# Designing a minibinder against an ATP-grasp domain protein

The target was an ATP-grasp domain-containing protein from Hyphomicrobiales, possibly a single domain of it. Its site spanned a helix bearing basic side chains, neighbouring strands, and loops with acidic and aromatic residues. All structures and outcomes below are computational predictions, untested in the laboratory.

Target sequence: MAQSDFVRYSGGMTQDQDIPNNVKRAVEKVLRDRLGPAGFSGADIRADRDVDGDPILLVDVNYNFVDRPISSKITFGLPTEVRKALISLGESRFPQIRHHFNEQQKIAS

Starting binder, 93 residues: SEEFTLERDGEEVTVSLSALVIAVRKALKTGKPAVVPARDSSGKPRALIIYPPEDEEEREDTLSYTLKELRKYLANALRNEEPPSVRIEVVDV

Folding the sequences together gives this model.
């Protein structure tokens, strides 16, 4: 075995882009608690960068509920609550939230 | 240089996002209204008065944003037509 020849660059394999499971669970809990009555069905959470190159958490929210248009007022304060949960876990990336209505709710578009 | 058009009381006014971000942060920091230049659809000068939130917890939470975060928050709210945490009033200059 060579003594120092096995230097591995595993850190350079984008470990910093992964999102810890506890972070994903915390975001999902906030979303379910606030958006459950509106038909929240789940979220897709990814590491991404904004136009300035700053790291963000891109949060795509999906819905099942079909009988009511979703009011912009239901999302009031939601990014702030998500950010507070993230900070409590040491996650500094800003949550950028996008809402995806199901096909039956498209009449509001 | 990004601009947004707001509708208030049947009037459309246009404001710079960068100027709005600065005014919102100033209102949050001071606890007092801040003013930002705008213009109406005919190009006439107007202004927006930005009132901080009355709820102290909401004010403190929003004040904790960095300037970059506040810009992202405001841009997302405006694109989605979601109400921001501040109240905005259009006035004559």
């Amino acid at each position: 075995m060579a003594q120092s020849d096995f230097v591995r660059y595993s850190g350079g394999m984008t470990q910093d882009q992964d999102i810890p499971n506890n972070v994903k669970r915390a975001v999902e809990k906030v979303l379910r608690d606030r958006l459950g009555p509106a038909g929240f069905s789940g979220a897709d959470i990814r590491a991404d960068r904004d136009v300035d190159g700053d790291p963000i958490l891109l949060v795509d929210v999906n819905y099942n509920f079909v009988d009511r248009p979703i009011s912009s007022k239901i999302t009031f304060g939601l990014p702030t609550e998500v950010r507070k949960a993230l900070i409590s876990l040491g996650e500094s990336r800003f949550p950028q939230i996008r809402h995806h209505f199901n096909e039956q709710q498209k009449i509001a578009s | 240089s990004e601009e947004f058009t707001l509708e208030r009381d049947g009037e459309e006014v246009t404001v710079s996002l960068s100027a709005l971000v600065i005014a919102v942060r100033k209102a949050l920091k001071t606890g007092k209204p801040a003013v930002v230049p705008a213009r109406d659809s005919s190009g006439k000068p107007r202004a927006l008065i930005i009132y901080p939130p009355e709820d102290e917890e909401e004010r403190e939470d929003t004040l904790s944003y960095t300037l970059k975060e506040l810009r992202k928050y405001l841009a997302n709210a405006l694109r989605n037509e979601e109400p921001p945490s501040v109240r905005i009033e259009v006035v004559d200059v």

The binder engaged the site mainly through helices 2 and 3. Its E57 and D61 formed salt bridges with target K84, its E69 with R83, and its K68 and K72 with the acidic patch of D50 and D54. Binder Y65 and Y73 lay against target F94 and P79, respectively. Each trial was built on, and compared with, the best design so far, called the parent.

## The target helix from P79 to K84

Trial 1 made the binder substitution Y73→T, and predicted affinity fell. The tyrosine had rested on target P79, whereas the variant could not be placed reliably on the target. Aromatic rings stack well against proline, and threonine was probably too short to replace that contact.

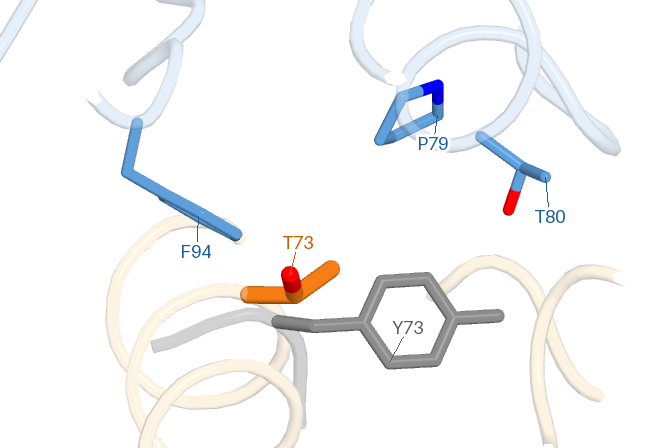
Y73→T near target P79, T80 and F94, with the old side chain gray, the new one orange and target residues blue. Throughout, dashed lines are the polar contacts of just the one model drawn; only those that persist from model to model count as bonds in the text.

Trial 2 combined Y73→S, N80→V and E81→L and scored below the parent. Binder N80 had only grazed target I97, and E81 had no stable contact. The binding mode became uncertain, plausibly through loss of the ring at position 73, although the substitutions were not separated.

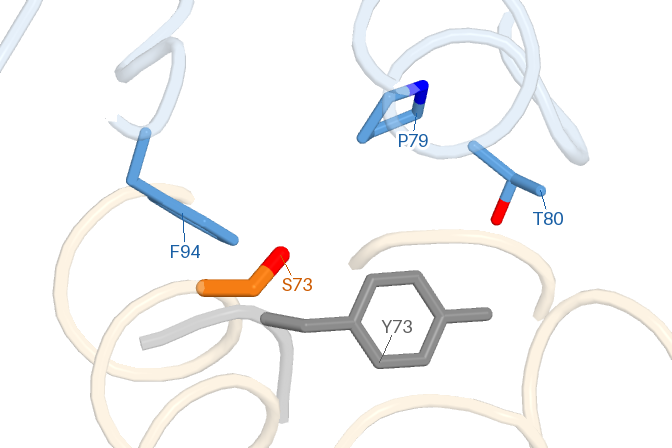
Y73→S near target P79, T80 and F94.

In trial 3, E57→F was expected to reduce affinity. The glutamate had paired with target K84, a salt bridge that phenylalanine cannot form, and no dependable complex emerged.

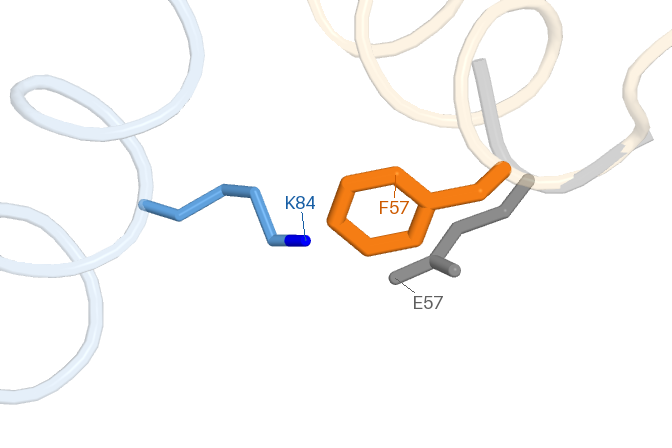
E57→F near target K84, with the variant laid onto the parent's pose.

Predicted affinity dropped with E69→Y and E82→S in trial 4. Binder E69 had bridged to target R83 and lain against F94, while E82 merely brushed H99. The variant's placement was unresolved, and the lost charge pair was the likelier cause.

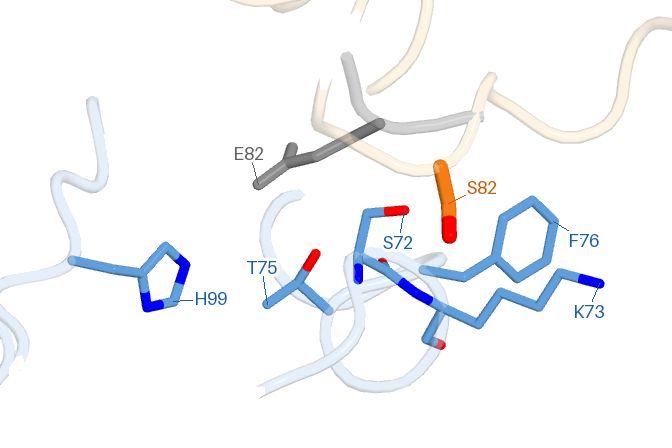
E82→S near target S72, T75, F76 and H99, with the variant laid onto the parent's pose.

Trial 5, E69→R, scored below the parent and left the pose in doubt. It put a positive charge where an acid had faced target R83, presumably turning attraction into repulsion.

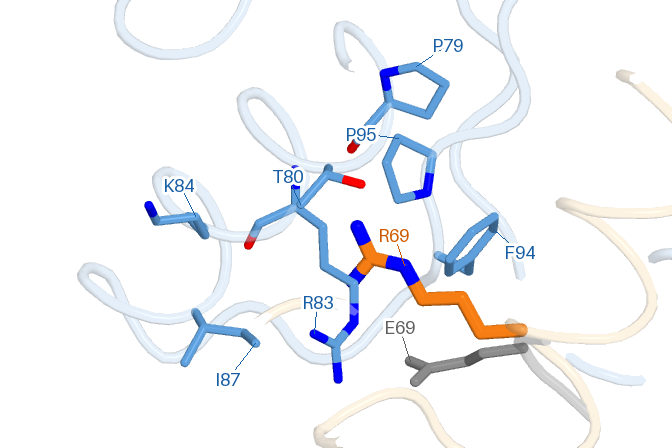
E69→R near target R83 and F94, with the variant laid onto the parent's pose.

## The charge pairs at target D54 and R83

With K68→R in trial 6, predicted affinity rose, and the variant became the parent. Both residues formed a salt bridge with target D54, so the contacts alone did not explain the gain. Arginine's flat guanidinium group may have offered the carboxylate better hydrogen-bonding geometry.

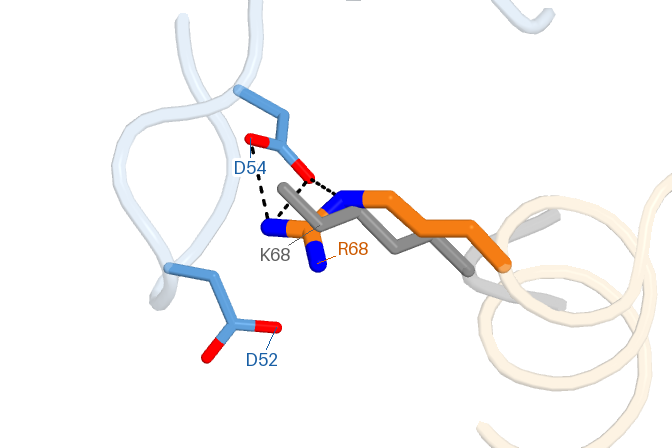
K68→R near target D52 and D54.

Trial 7 introduced E58→A and R68→A and scored far below the parent. Binder E58 had leaned on target F76, and R68 had paired with D54. Alanine has neither the reach nor the charge of these residues, and no reliable pose remained. Either truncation could have been responsible.

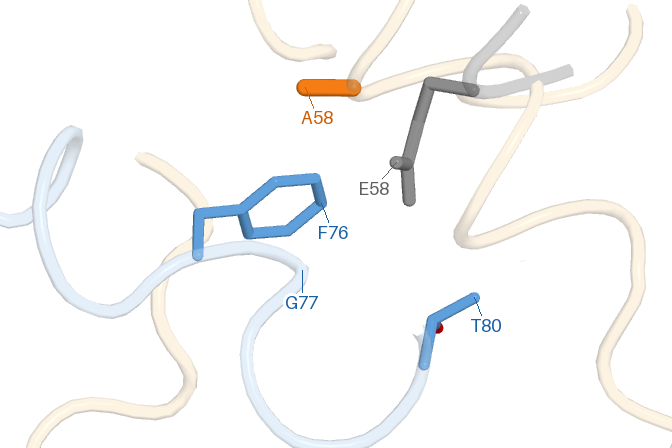
E58→A near target F76, G77 and T80.

In trial 8, E57→N, E69→D and P83→V were together expected to reduce affinity greatly, and the complex was poorly defined. In this parent, binder E57 only skimmed target K84, and binder P83 skimmed S72 and F76. E69 held the firmest contacts, with target R83 and F94, which the shorter aspartate may have failed to reach.

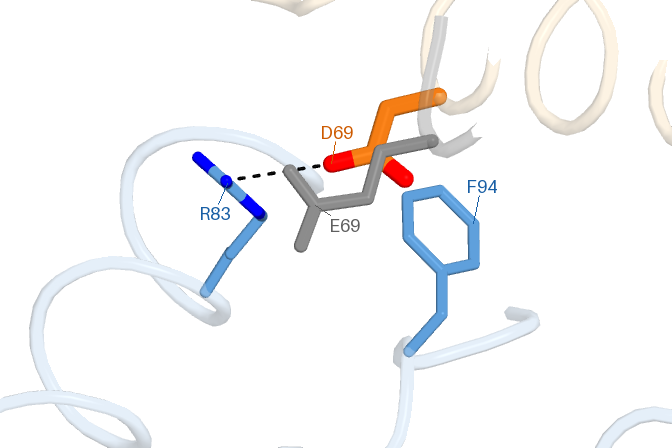
E69→D near target R83 and F94.

Trial 9 made E69→Y alone, and predicted affinity fell sharply. No trustworthy pose replaced the parent's contacts with target R83 and F94. An aromatic ring evidently could not compensate for the carboxylate, even beside a phenylalanine.

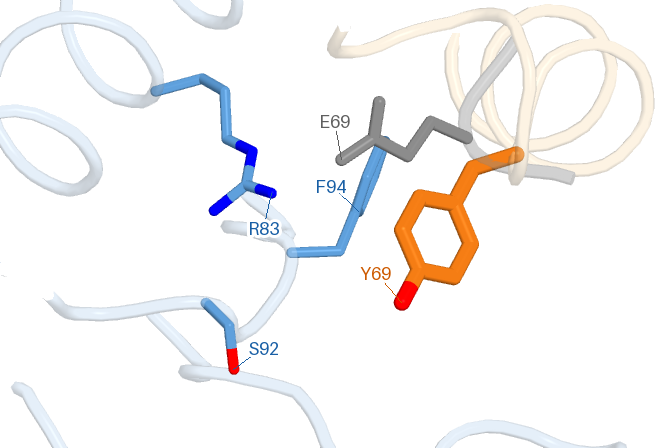
E69→Y near target R83, S92 and F94.

## Binder helix 2 and the surface around target T80

Trial 10 paired D61→N with T62→L and scored far above the parent, which it replaced. N61 gave up the aspartate's salt bridge with target K84 but stayed against T80. L62 also settled against T80, where the threonine had made no lasting contact. Binder E58 gained packing and a hydrogen bond with T80, while Y65 lost its hydrogen bond there. Closer enclosure of T80, which offers both a methyl and a hydroxyl group, may have outweighed these losses, but neither substitution could be credited alone.

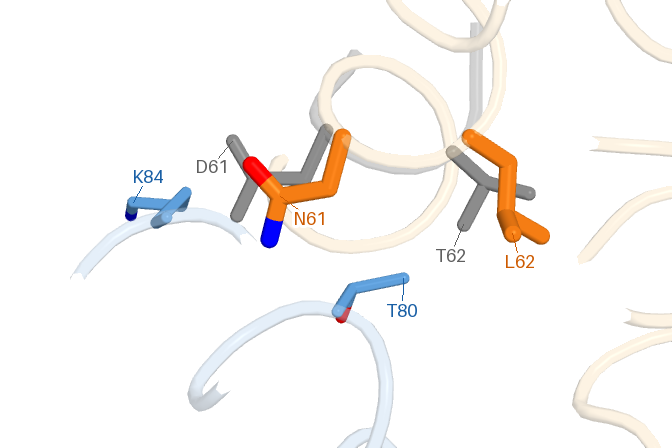
D61→N and T62→L near target T80 and K84.

In trial 11, E58→T, S64→Q and E82→Q left predicted affinity essentially unchanged, and the parent was kept. The binder adopted a different pose. T58 lost the glutamate's hold on target T80 and only grazed F76, while Q82 lost the faint contacts of E82. Where S64 had hydrogen-bonded to target R83, Q64 lay against P79 and formed hydrogen bonds involving backbone atoms with P95, Q96 and I97. The new contacts apparently balanced the old.

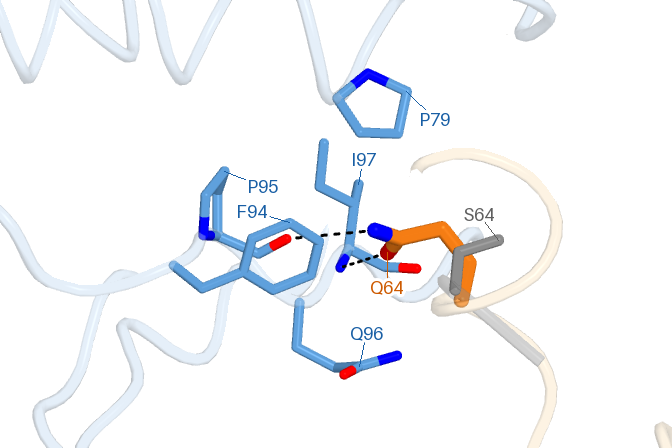
S64→Q near target P79, P95, Q96 and I97, with the parent binder laid onto the new pose.

Trial 12, with E57→D and E69→D, scored far below the parent and yielded no convincing placement. The glutamates had bridged to target K84 and R83, respectively. Both charges were preserved but shortened by a methylene group, suggesting that reach mattered at one or both positions.

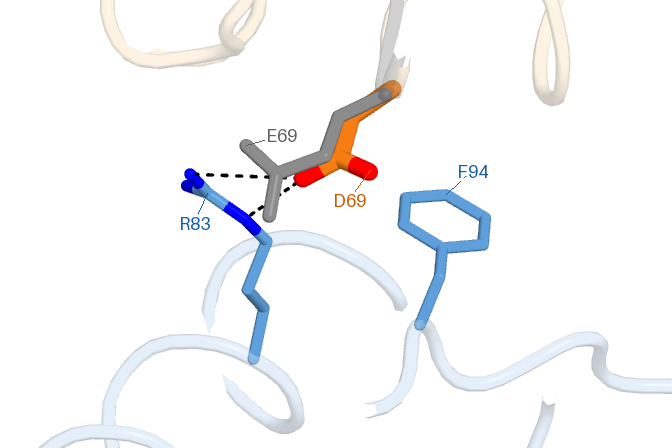
E69→D near target R83 and F94.

P37→R, E60→N and Y65→M, in trial 13, were expected to enhance affinity, and all were carried forward. Binder positions 37 and 60 made no persistent target contact before or after. M65 retained the tyrosine's packing against target R83 and F94 but not T80, and binder E58 lost contact with F76. Flexible methionine may have fitted better, but the contacts did not account for the gain or assign it to one substitution.

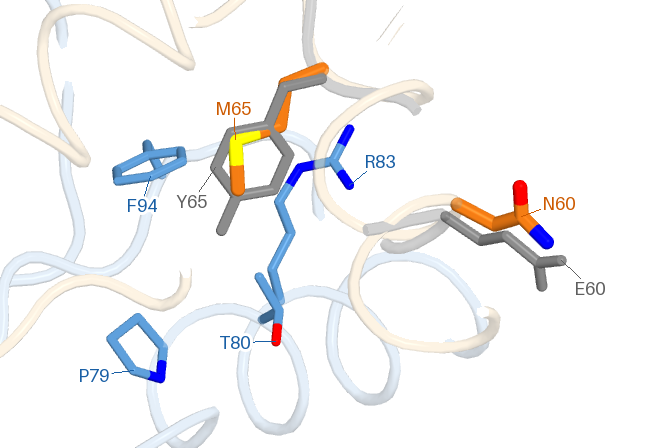
Y65→M and E60→N near target P79, T80, R83 and F94.

## Contacts with target D50, T80 and F94

Predicted affinity fell steeply with K72→E in trial 14. The lysine had bridged target D50 and D54 and lain against F94. The glutamate held no stable contact and the binder shifted, as might follow from placing an acid against an acidic patch.

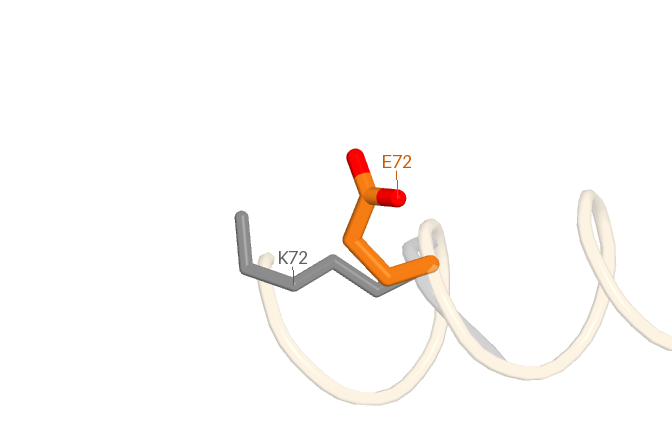
K72→E, with the parent binder laid onto the new pose and no target residue near enough to draw.

Trial 15, E58→P, scored far below the parent, with no well-defined complex. Proline could not supply the glutamate's hydrogen bond to target T80 and may also have distorted helix 2. The latter may matter more, since trial 11 had tolerated threonine here, albeit with other substitutions and another pose.

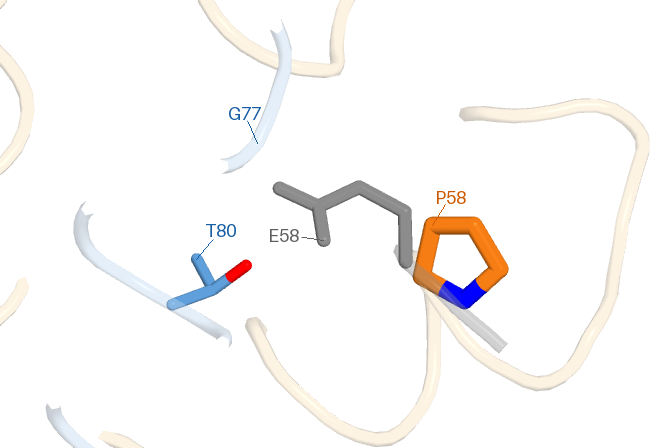
E58→P near target G77 and T80.

Trial 16 combined E57→D, Y73→N and P84→W, which were expected to reduce affinity severely. Binder E57 had paired with target K84, Y73 had covered P79 and F94, and P84 had just brushed F76. The pose became uncertain. The result echoed earlier losses at positions 57 and 73, though the bulky tryptophan could have contributed.

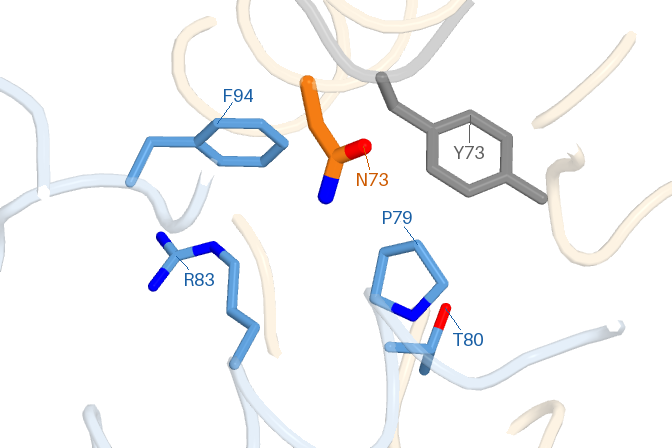
Y73→N near target P79, T80, R83 and F94.

With K72→N and E82→Y in trial 17, predicted affinity fell far below the parent's. N72 hydrogen-bonded to target D50 and still touched F94, but the salt bridges to D50 and D54 were gone. Y82 rested on target P79 and H99, whereas the glutamate had only skimmed T75 and H99. That added packing apparently did not make up for the missing charge.

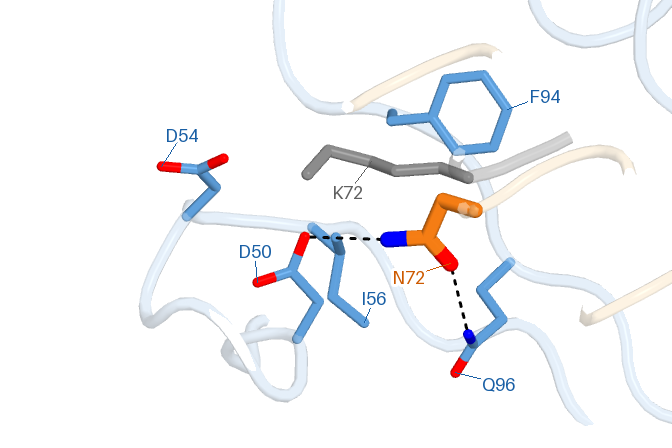
K72→N near target D50, D54 and F94.

## The interface as a whole

The best design came from trial 13 and carried P37→R, E60→N, D61→N, T62→L, Y65→M and K68→R. It scored far above the starting binder, with a confidently predicted interface.

Final binder: SEEFTLERDGEEVTVSLSALVIAVRKALKTGKPAVVRARDSSGKPRALIIYPPEDEEERNNLLSMTLRELRKYLANALRNEEPPSVRIEVVDV

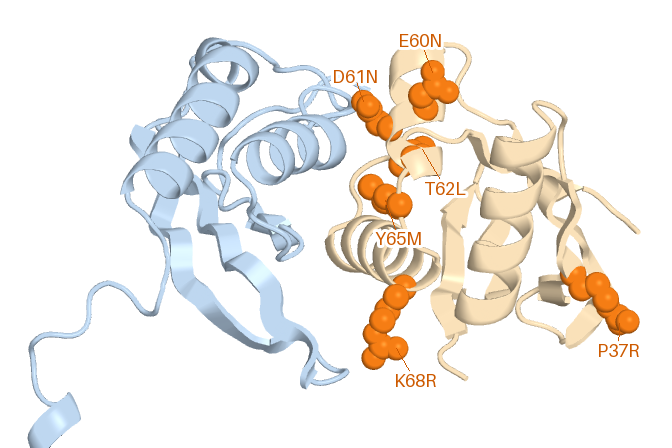
The final complex, with the target pale blue, the binder pale orange and side chains differing from the start as orange spheres.

For this target, the predictions favored long, complementary charged side chains on the binder: R68 and K72 facing target D54 and D50, E69 facing R83, and E57 facing K84. Around target T80, they favored a mixed polar and nonpolar set of E58, N61 and L62. Target P79 and F94 suited the aromatic ring of binder Y73, with M65 alongside against F94 and R83. Binder S64 hydrogen-bonded to target R83, N76 and N80 to the backbone of I97, and S85 touched F76, though these contacts were not tested individually.

The predictions disfavored reversing or removing the charge at binder positions 69 and 72, phenylalanine at 57, proline at 58 and small polar residues at 73. Shortening E57 or E69 to aspartate also fared poorly, but was only tried in combination. Not every salt bridge needed preserving, since the one at position 61 was given up in the largest predicted gain.